Nanobody variants against a Cyanophyceae anti-sigma factor antagonist

Target, the anti-sigma factor antagonist: MITYRKGNSVLIQPKGHLDLEGGMTLKHKLTEVICDRHDLCIVDLTEVEFIDSAGLTALIYGLNLALENGCRLTLHNPHPSVKLVFEITQLDQVFEIVESTQLEQDFSAMPELIFTAVPLVSAA

Starting nanobody, numbered sequentially along the chain: DVQLVESGGGLVQAGGSLGLSCAASGTLSKFNTMGWYRQAPGKQREMVATSTRYGKINYADSAKGRFTISRDNAKNTVYLQMNSLKPEDTAVYYCNYKEISVGSPPIDYWGQGTQVTVSS

Predicted complex (target, then binder):
């Protein structure tokens, strides 16, 4: 699992299977970065090939923690099979899912650190 | 369980405006979608507008450009601003709260509905 940090933002790149083991690893990483008061946490699903209920539970746990801490959580580039799991469970209505073609480049171009003292919350 | 209280319905002339409000209470989940549906006499209930907690909004084609959904997550309240109303918008408007959880089918909660009548 690869992690990039820039300013108040984090990019996390899990690989392979978000099952019991992969989900637990992701859950621990999400807990770490969200508790470090990041404004934006991006989970890049480009290299995630499979997700089961344990993986979904890990993502839901991370989302709940992000909401409690004023952190925006986004999921990027799910494979069609993973996207189908989100649709069947209607979690595509819960998660902010983004398709991006230049994610690492776009992340590297973000401002390094801007403490505005106001967490970015979804527009009403 | 979730309770929904709608308000703001009524009678308005064609071309007029109304604002609807719906507050959710009870045992609320952070993983939800809220929205507005409507049912005209003799027709099926149809989606008008929905909003996720992160602000992803969907409108029915009949509502685009005239209606605006918004929500206040802190108050668990969803709003529908309806402008340029037409007689065909006459319906009972229902608030929806969809609770989403892992491993279980989503649960829909419905308000009792508020009548909107648009006269020509």
């Amino acid at each position: 699992m690869i992690t990039y940090r820039k300013g108040n933002s984090v990019l996390i790149q899990p690989k392979g299977h978000l099952d019991l083991e992969g989900g637990m690893t992701l859950k621990h990483k999400l807990t770490e970065v969200i508790c470090d008061r990041h404004d934006l946490c991006i989970v890049d699903l480009t290299e995630v090939e499979f997700i089961d209920s344990a993986g979904l539970t890990a993502l839901i746990y991370g989302l709940n923690l992000a909401l409690e801490n004023g952190c925006r959580l986004t999921l990027h580039n799910p494979h069609p099979s993973v996207k189908l799991v989100f649709e069947i469970t209607q979690l595509d209505q819960v998660f902010e899912i983004v398709e991006s073609t230049q994610l690492e480049q776009d992340f590297s171009a973000m401002p390094e650190l801007i403490f505005t003292a106001v967490p970015l919350v979804s527009a009403a | 369980d979730v309770q929904l209280v709608e308000s703001g319905g009524g009678l308005v002339q064609a071309g007029g405006s109304l604002g609807l409000s719906c507050a959710a209470s009870g045992t609320l989940s952070k993983f939800n979608t809220m929205g507005w549906y409507r049912q005209a006499p003799g027709k099926q209930r149809e989606m008008v507008a929905t909003s996720t907690r992160y602000g992803k909004i969907n409108y029915a084609d009949s509502a685009k450009g005239r209606f605006t959904i918004s929500r206040d997550n802190a108050k668990n309240t969803v709003y529908l601003q309806m402008n340029s109303l037409k007689p065909e918008d006459t319906a009972v408007y229902y608030c929806n709260y969809k609770e989403i959880s892992v491993g279980s089918p989503p649960i829909d909660y419905w308000g009792q509905g508020t009548q909107v009548t648009v006269s020509s």

All structures and binding changes below were computed, and none was checked by experiment.

1. The binder bearing K30E+T52S+V102I was predicted to bind worse than the reference, initially the starting nanobody. In that reference, K30 in CDR1 grazed target N64, L67 and E68, T52 in CDR2 lay against target Q93, and V102 in CDR3 met target I60. The variant could not be placed reliably, and the loss could not be assigned to one change.

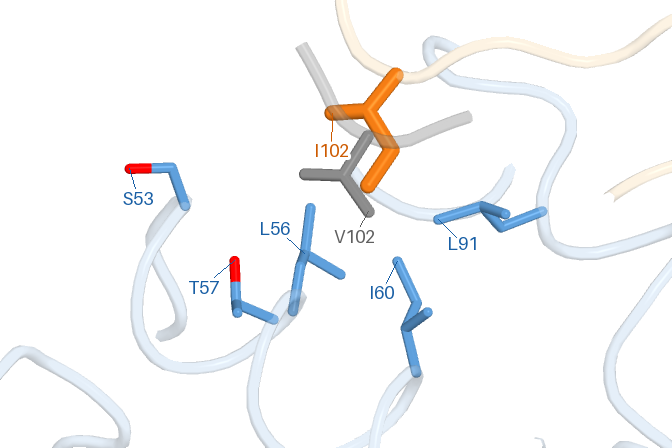
V102I near target S53, L56, T57, I60 and L91, with the old side chain gray, the new one orange and target residues blue. The close-ups each come from a single predicted structure, whose polar contacts are dashed; a bond that most other predictions lack is treated as absent in the text.

2. Variant K30E gave a large predicted affinity loss. The binder's lysine had only brushed the target, but one of its neighbors there was E68. Reversing the charge may have turned a weak attraction into repulsion, although no dependable model of the complex emerged to show this.

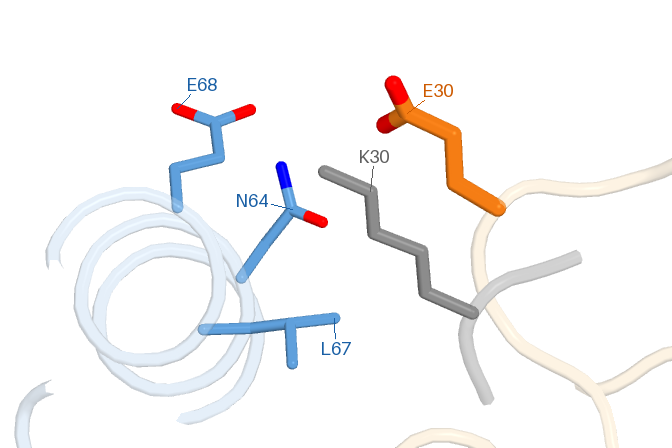
K30E with target N64, L67 and E68.

3. Y54R, in CDR2, yielded a much looser binder in the prediction. The tyrosine had rested against target V94 and E96, and the arginine variant had no convincing bound arrangement. A possible charge pair with E96 apparently did not make up for losing the ring.

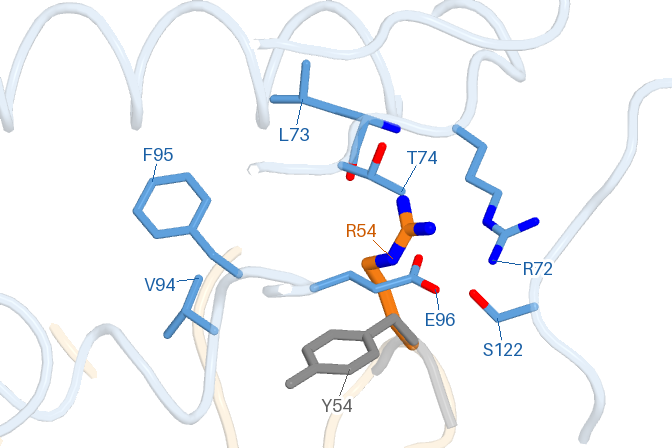
Y54R laid onto the earlier design's pose, near target R72, V94, F95 and E96.

4. Compared with the reference, the binder carrying F31V+I100F+V102I showed a large gain in predicted affinity. Binder V31 kept target I60 and V94 but gave up L63 and N64. F100 presented a broader surface to the same target residues as the isoleucine had: Q90, L91, Q93 and V94. I102 moved from target I60 to S53, L56 and T57. The nanobody also shifted, so that its R53 and Y54 both hydrogen-bonded to target N64, R53 reached target L67, and T52 drew back from target Q93. Shrinking residue 31 may have made room for CDR2, but the contributions were not separable. This variant became the reference.

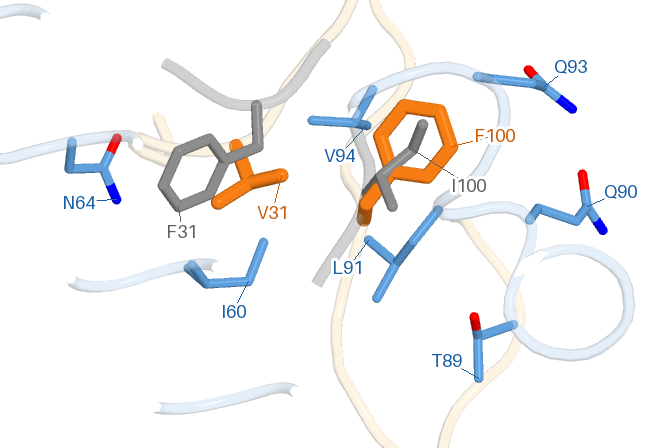
I100F and F31V with target I60, N64, Q90, L91, Q93 and V94.

5. The binder bearing K30S+R53A+F100S was expected to hold the target far more weakly than the reference. Binder K30 had touched target N64, R53 had engaged N64 and L67, and F100 had covered the patch around L91. Shortening all three removed much contact surface, a plausible reason why no trustworthy complex was obtained.

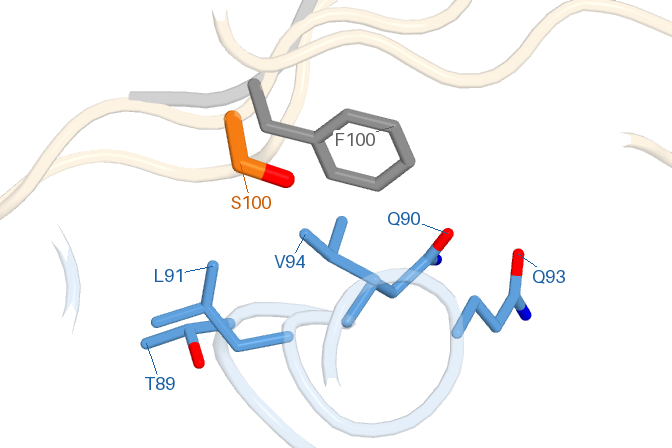
F100S with target T89, Q90, L91, Q93 and V94.

6. Variant Y54V produced a large loss of predicted affinity. In the shifted arrangement, the binder's tyrosine lay across target L63, N64, L67 and V94 and hydrogen-bonded to N64. Valine was probably too short to span that surface, and it had no polar side-chain group. Its placement remained uncertain.

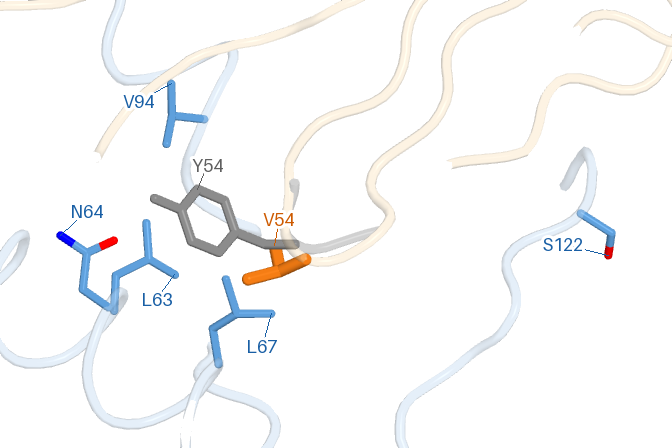
Y54V with target L63, N64, L67 and V94.

7. T52S+Y54H+F100N yielded a looser modelled binder. S52 settled against target V94, which the threonine had only skimmed. H54 preserved the tyrosine's contacts, including the bond to target N64, except for V94. N100 hydrogen-bonded to the backbone of target T89 and Q90 and still met L91, but lost Q93 and V94. Elsewhere, binder K56 gained target V94, and target I60 passed from binder V31 to I102. Reduced nonpolar coverage at 54 and 100 may have outweighed the new bonds.

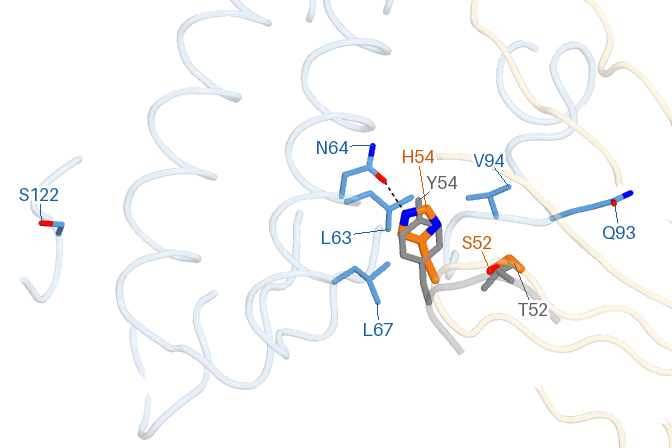
Y54H and T52S with target L63, N64, L67, Q93 and V94.

8. Relative to the reference, the binder carrying V31Q+K56R+I102H showed a large drop in computed affinity. Binder V31 had contacted target I60 and V94, while I102 lay along target S53, L56 and T57. K56 had touched target Q93 and hydrogen-bonded to the backbone of D92 and F95. Making two nonpolar contacts polar could have been costly, but without a reliable structure the arginine could not be excluded as a cause.

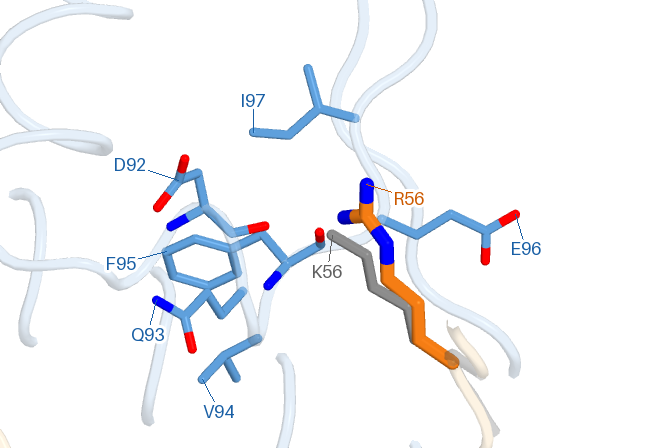
K56R laid onto the earlier design's pose, near target D92, Q93, V94 and F95.

9. The binder bearing G55Y was predicted to bind about as well as the reference. This CDR2 glycine had no persistent target contact. The tyrosine reached target R72, and binder T52 moved against target V94. The added contacts brought no clear benefit, and the change was not kept.

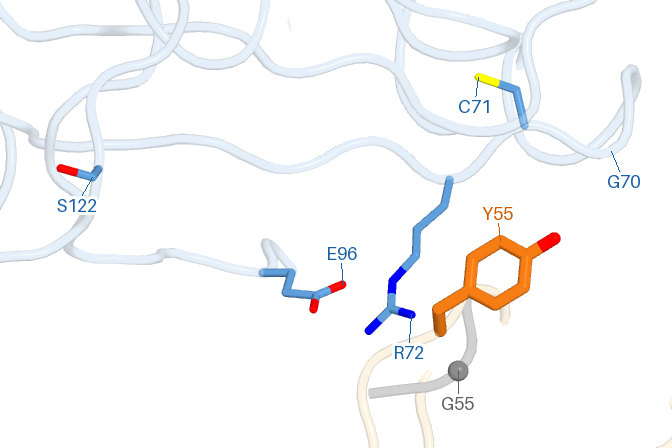
G55Y with target G70, C71, R72 and E96.

10. Variant F100L led to a large predicted affinity loss. Leucine retained target L91 and V94 but lost Q90 and Q93. Hydrophobicity alone therefore seemed insufficient here: the flat phenyl ring probably fitted against the glutamine side chains as well as the nonpolar pair.

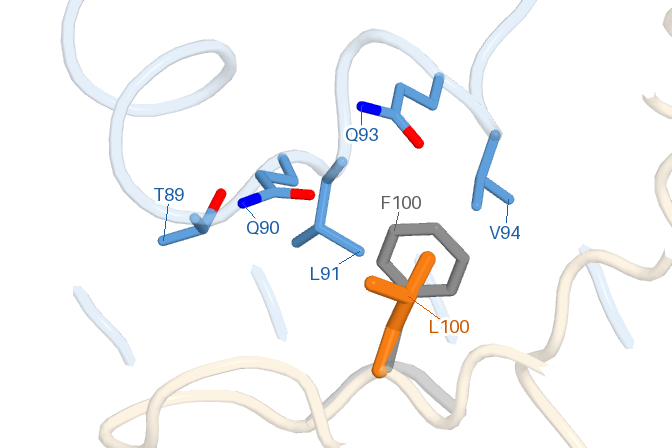
F100L with target T89, Q90, L91, Q93 and V94.

11. V31L+R53V+P106L yielded a much weaker binder by prediction. Leucine added bulk where binder V31 met target I60 and V94. Valine at 53 could not reproduce the arginine's hydrogen bond to target N64, and leucine at 106 replaced a CDR3 proline resting on target Q90. The modelling settled on no credible complex, leaving the cause unresolved.

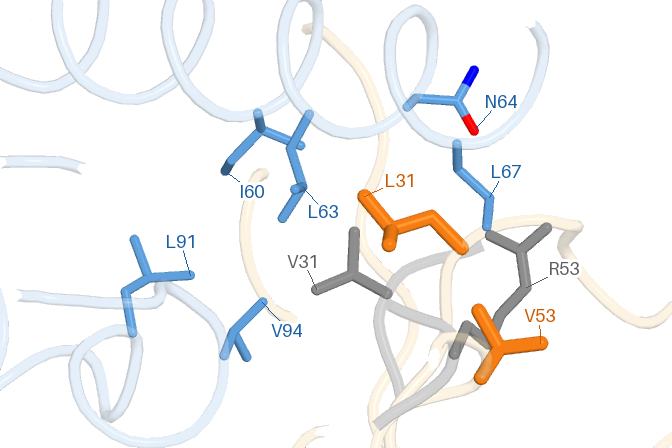
V31L and R53V with target I60, L63, N64, L67, L91 and V94.

12. Against the reference, the binder carrying K56G showed a loss of predicted affinity. Glycine gave up the lysine's contact with target Q93 and its hydrogen bonds to the backbone of target D92 and F95. Target I60 again switched from binder V31 to I102. The long side chain probably helped secure this edge of the interface, though added loop flexibility could also have mattered.

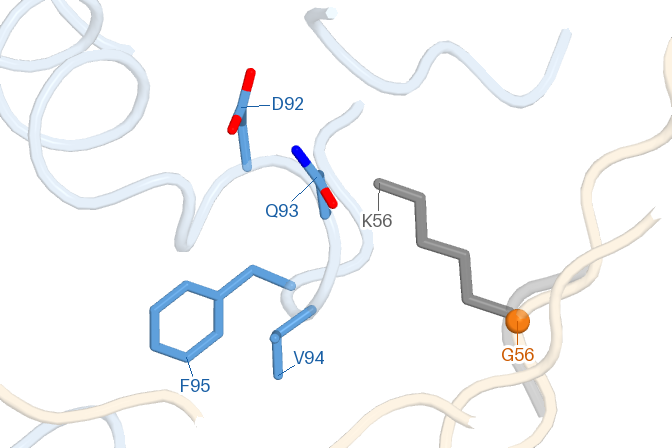
K56G with target D92, Q93, V94 and F95.

13. The binder bearing T52S was predicted to bind more tightly than the reference. Threonine had only lightly touched target Q93 and V94, whereas serine sat against V94, and binder T33 gained target Q93. Target I60 passed from binder V31 to I102. Binder K56 lost both backbone hydrogen bonds, so those were apparently dispensable, and lay against target V94 and F95. Removing a methyl group may have allowed a closer fit. The change, earlier seen only in losing combinations, was carried into the reference.

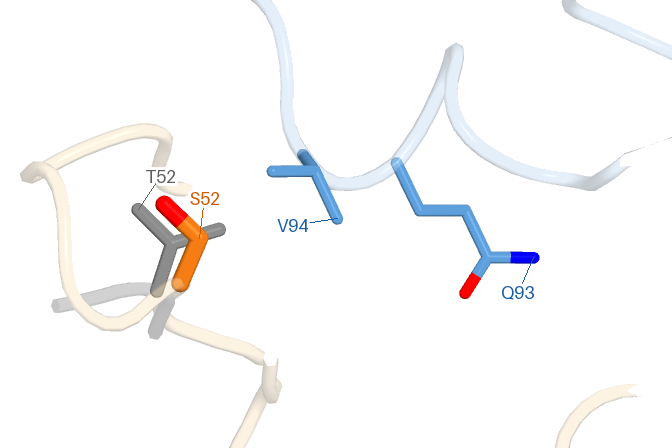
T52S with target Q93 and V94.

14. Variant I57M left predicted affinity about level. Neither isoleucine nor methionine at this CDR2 position made lasting contact with the target, consistent with the neutral result. The reference kept I57.

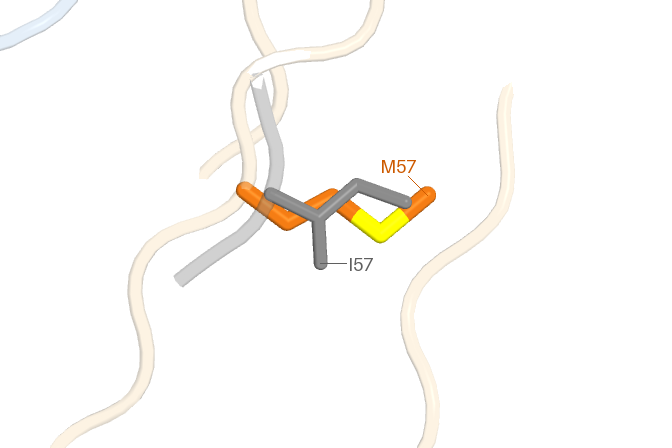
I57M, with no target residue close enough to be drawn.

15. Y54G yielded a far looser binder in the calculation. Glycine just grazed target L67, surrendering the tyrosine's contacts with L63, N64 and V94 and its hydrogen bond. A new salt bridge between binder K30 and target E68 did not compensate. As with valine, the missing ring was the likely cause.

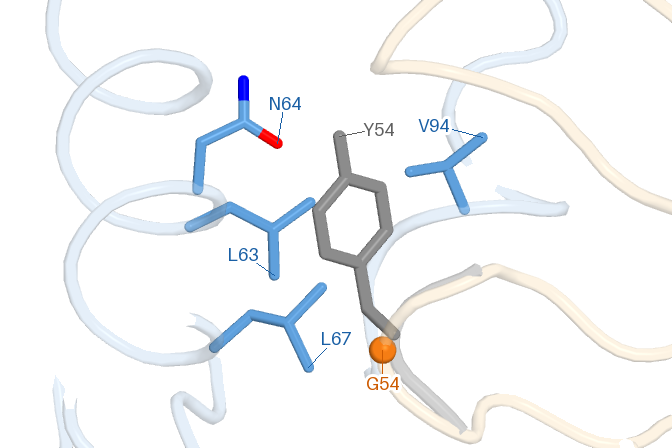
Y54G with target L63, N64, L67 and V94.

16. In comparison with the reference, the binder carrying V31H+F100L+P106N showed a large fall in predicted affinity. The changes affected contacts with target V94, the Q90 to V94 patch and Q90, respectively, and no bound arrangement was well supported. F100L had already been very costly alone, so little could be concluded about the other two.

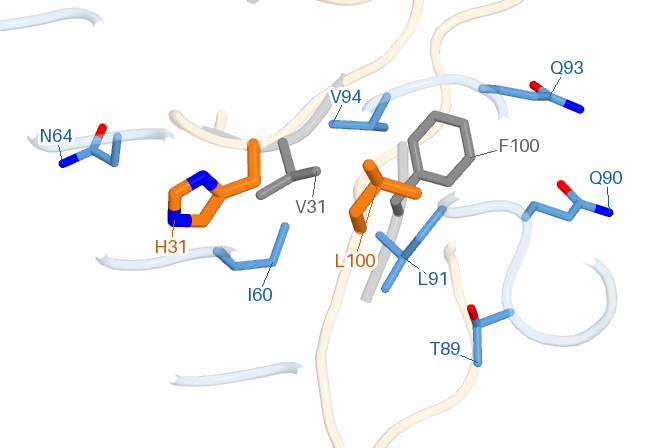
F100L and V31H with target I60, N64, Q90, L91, Q93 and V94.

17. The binder bearing P106V was expected to bind about as well as the reference. Valine touched target Q90 just as proline had, suggesting that this contact did not depend on proline's ring. The change was not adopted.

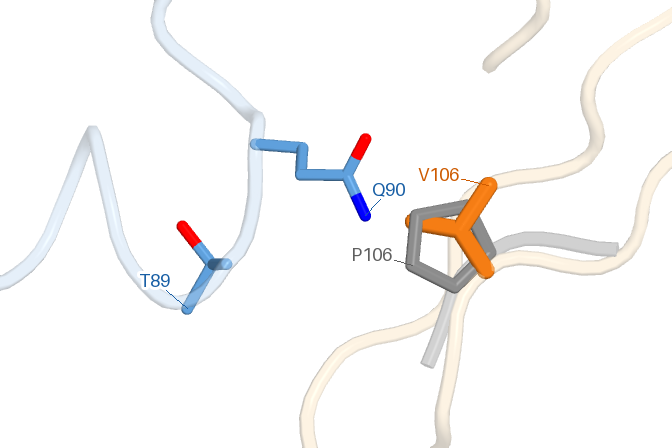
P106V with target T89 and Q90.

The best design was the variant from paragraph 13, carrying F31V+T52S+I100F+V102I. Its interface was modelled with confidence, and it was predicted to bind far better than the starting nanobody.

Final sequence: DVQLVESGGGLVQAGGSLGLSCAASGTLSKVNTMGWYRQAPGKQREMVATSSRYGKINYADSAKGRFTISRDNAKNTVYLQMNSLKPEDTAVYYCNYKEFSIGSPPIDYWGQGTQVTVSS

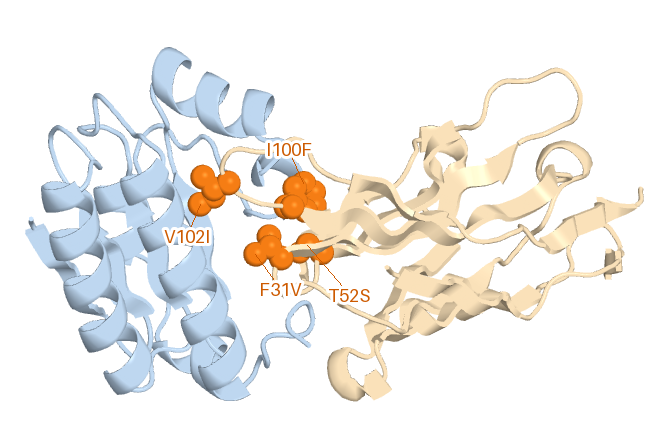
The final complex, with the target pale blue, the binder pale orange and side chains that differ from the start shown as orange spheres.

For this target, the predictions favored two aromatic anchors on a largely helical surface. Binder F100 covered target Q90, L91, Q93 and V94, while binder Y54 spanned target L63, L67 and V94 and hydrogen-bonded to N64. Around them, the preferred binder had a small serine at 52 against target V94 and a long lysine at 56 along target V94 and F95.

The favored design also placed compact V31 beside target V94, nonpolar I102 along target S53, L56, T57 and I60, and R53 as a second hydrogen-bond partner for target N64. These three positions were changed only in combinations, so their individual requirements remained less certain. Binder positions 55, 57 and 106 tolerated the single changes tried, without predicted gain.

The predictions argued against replacing either aromatic anchor, even with an aliphatic residue, against removing the side chain at binder position 56, and against an acidic residue at binder position 30, near target E68.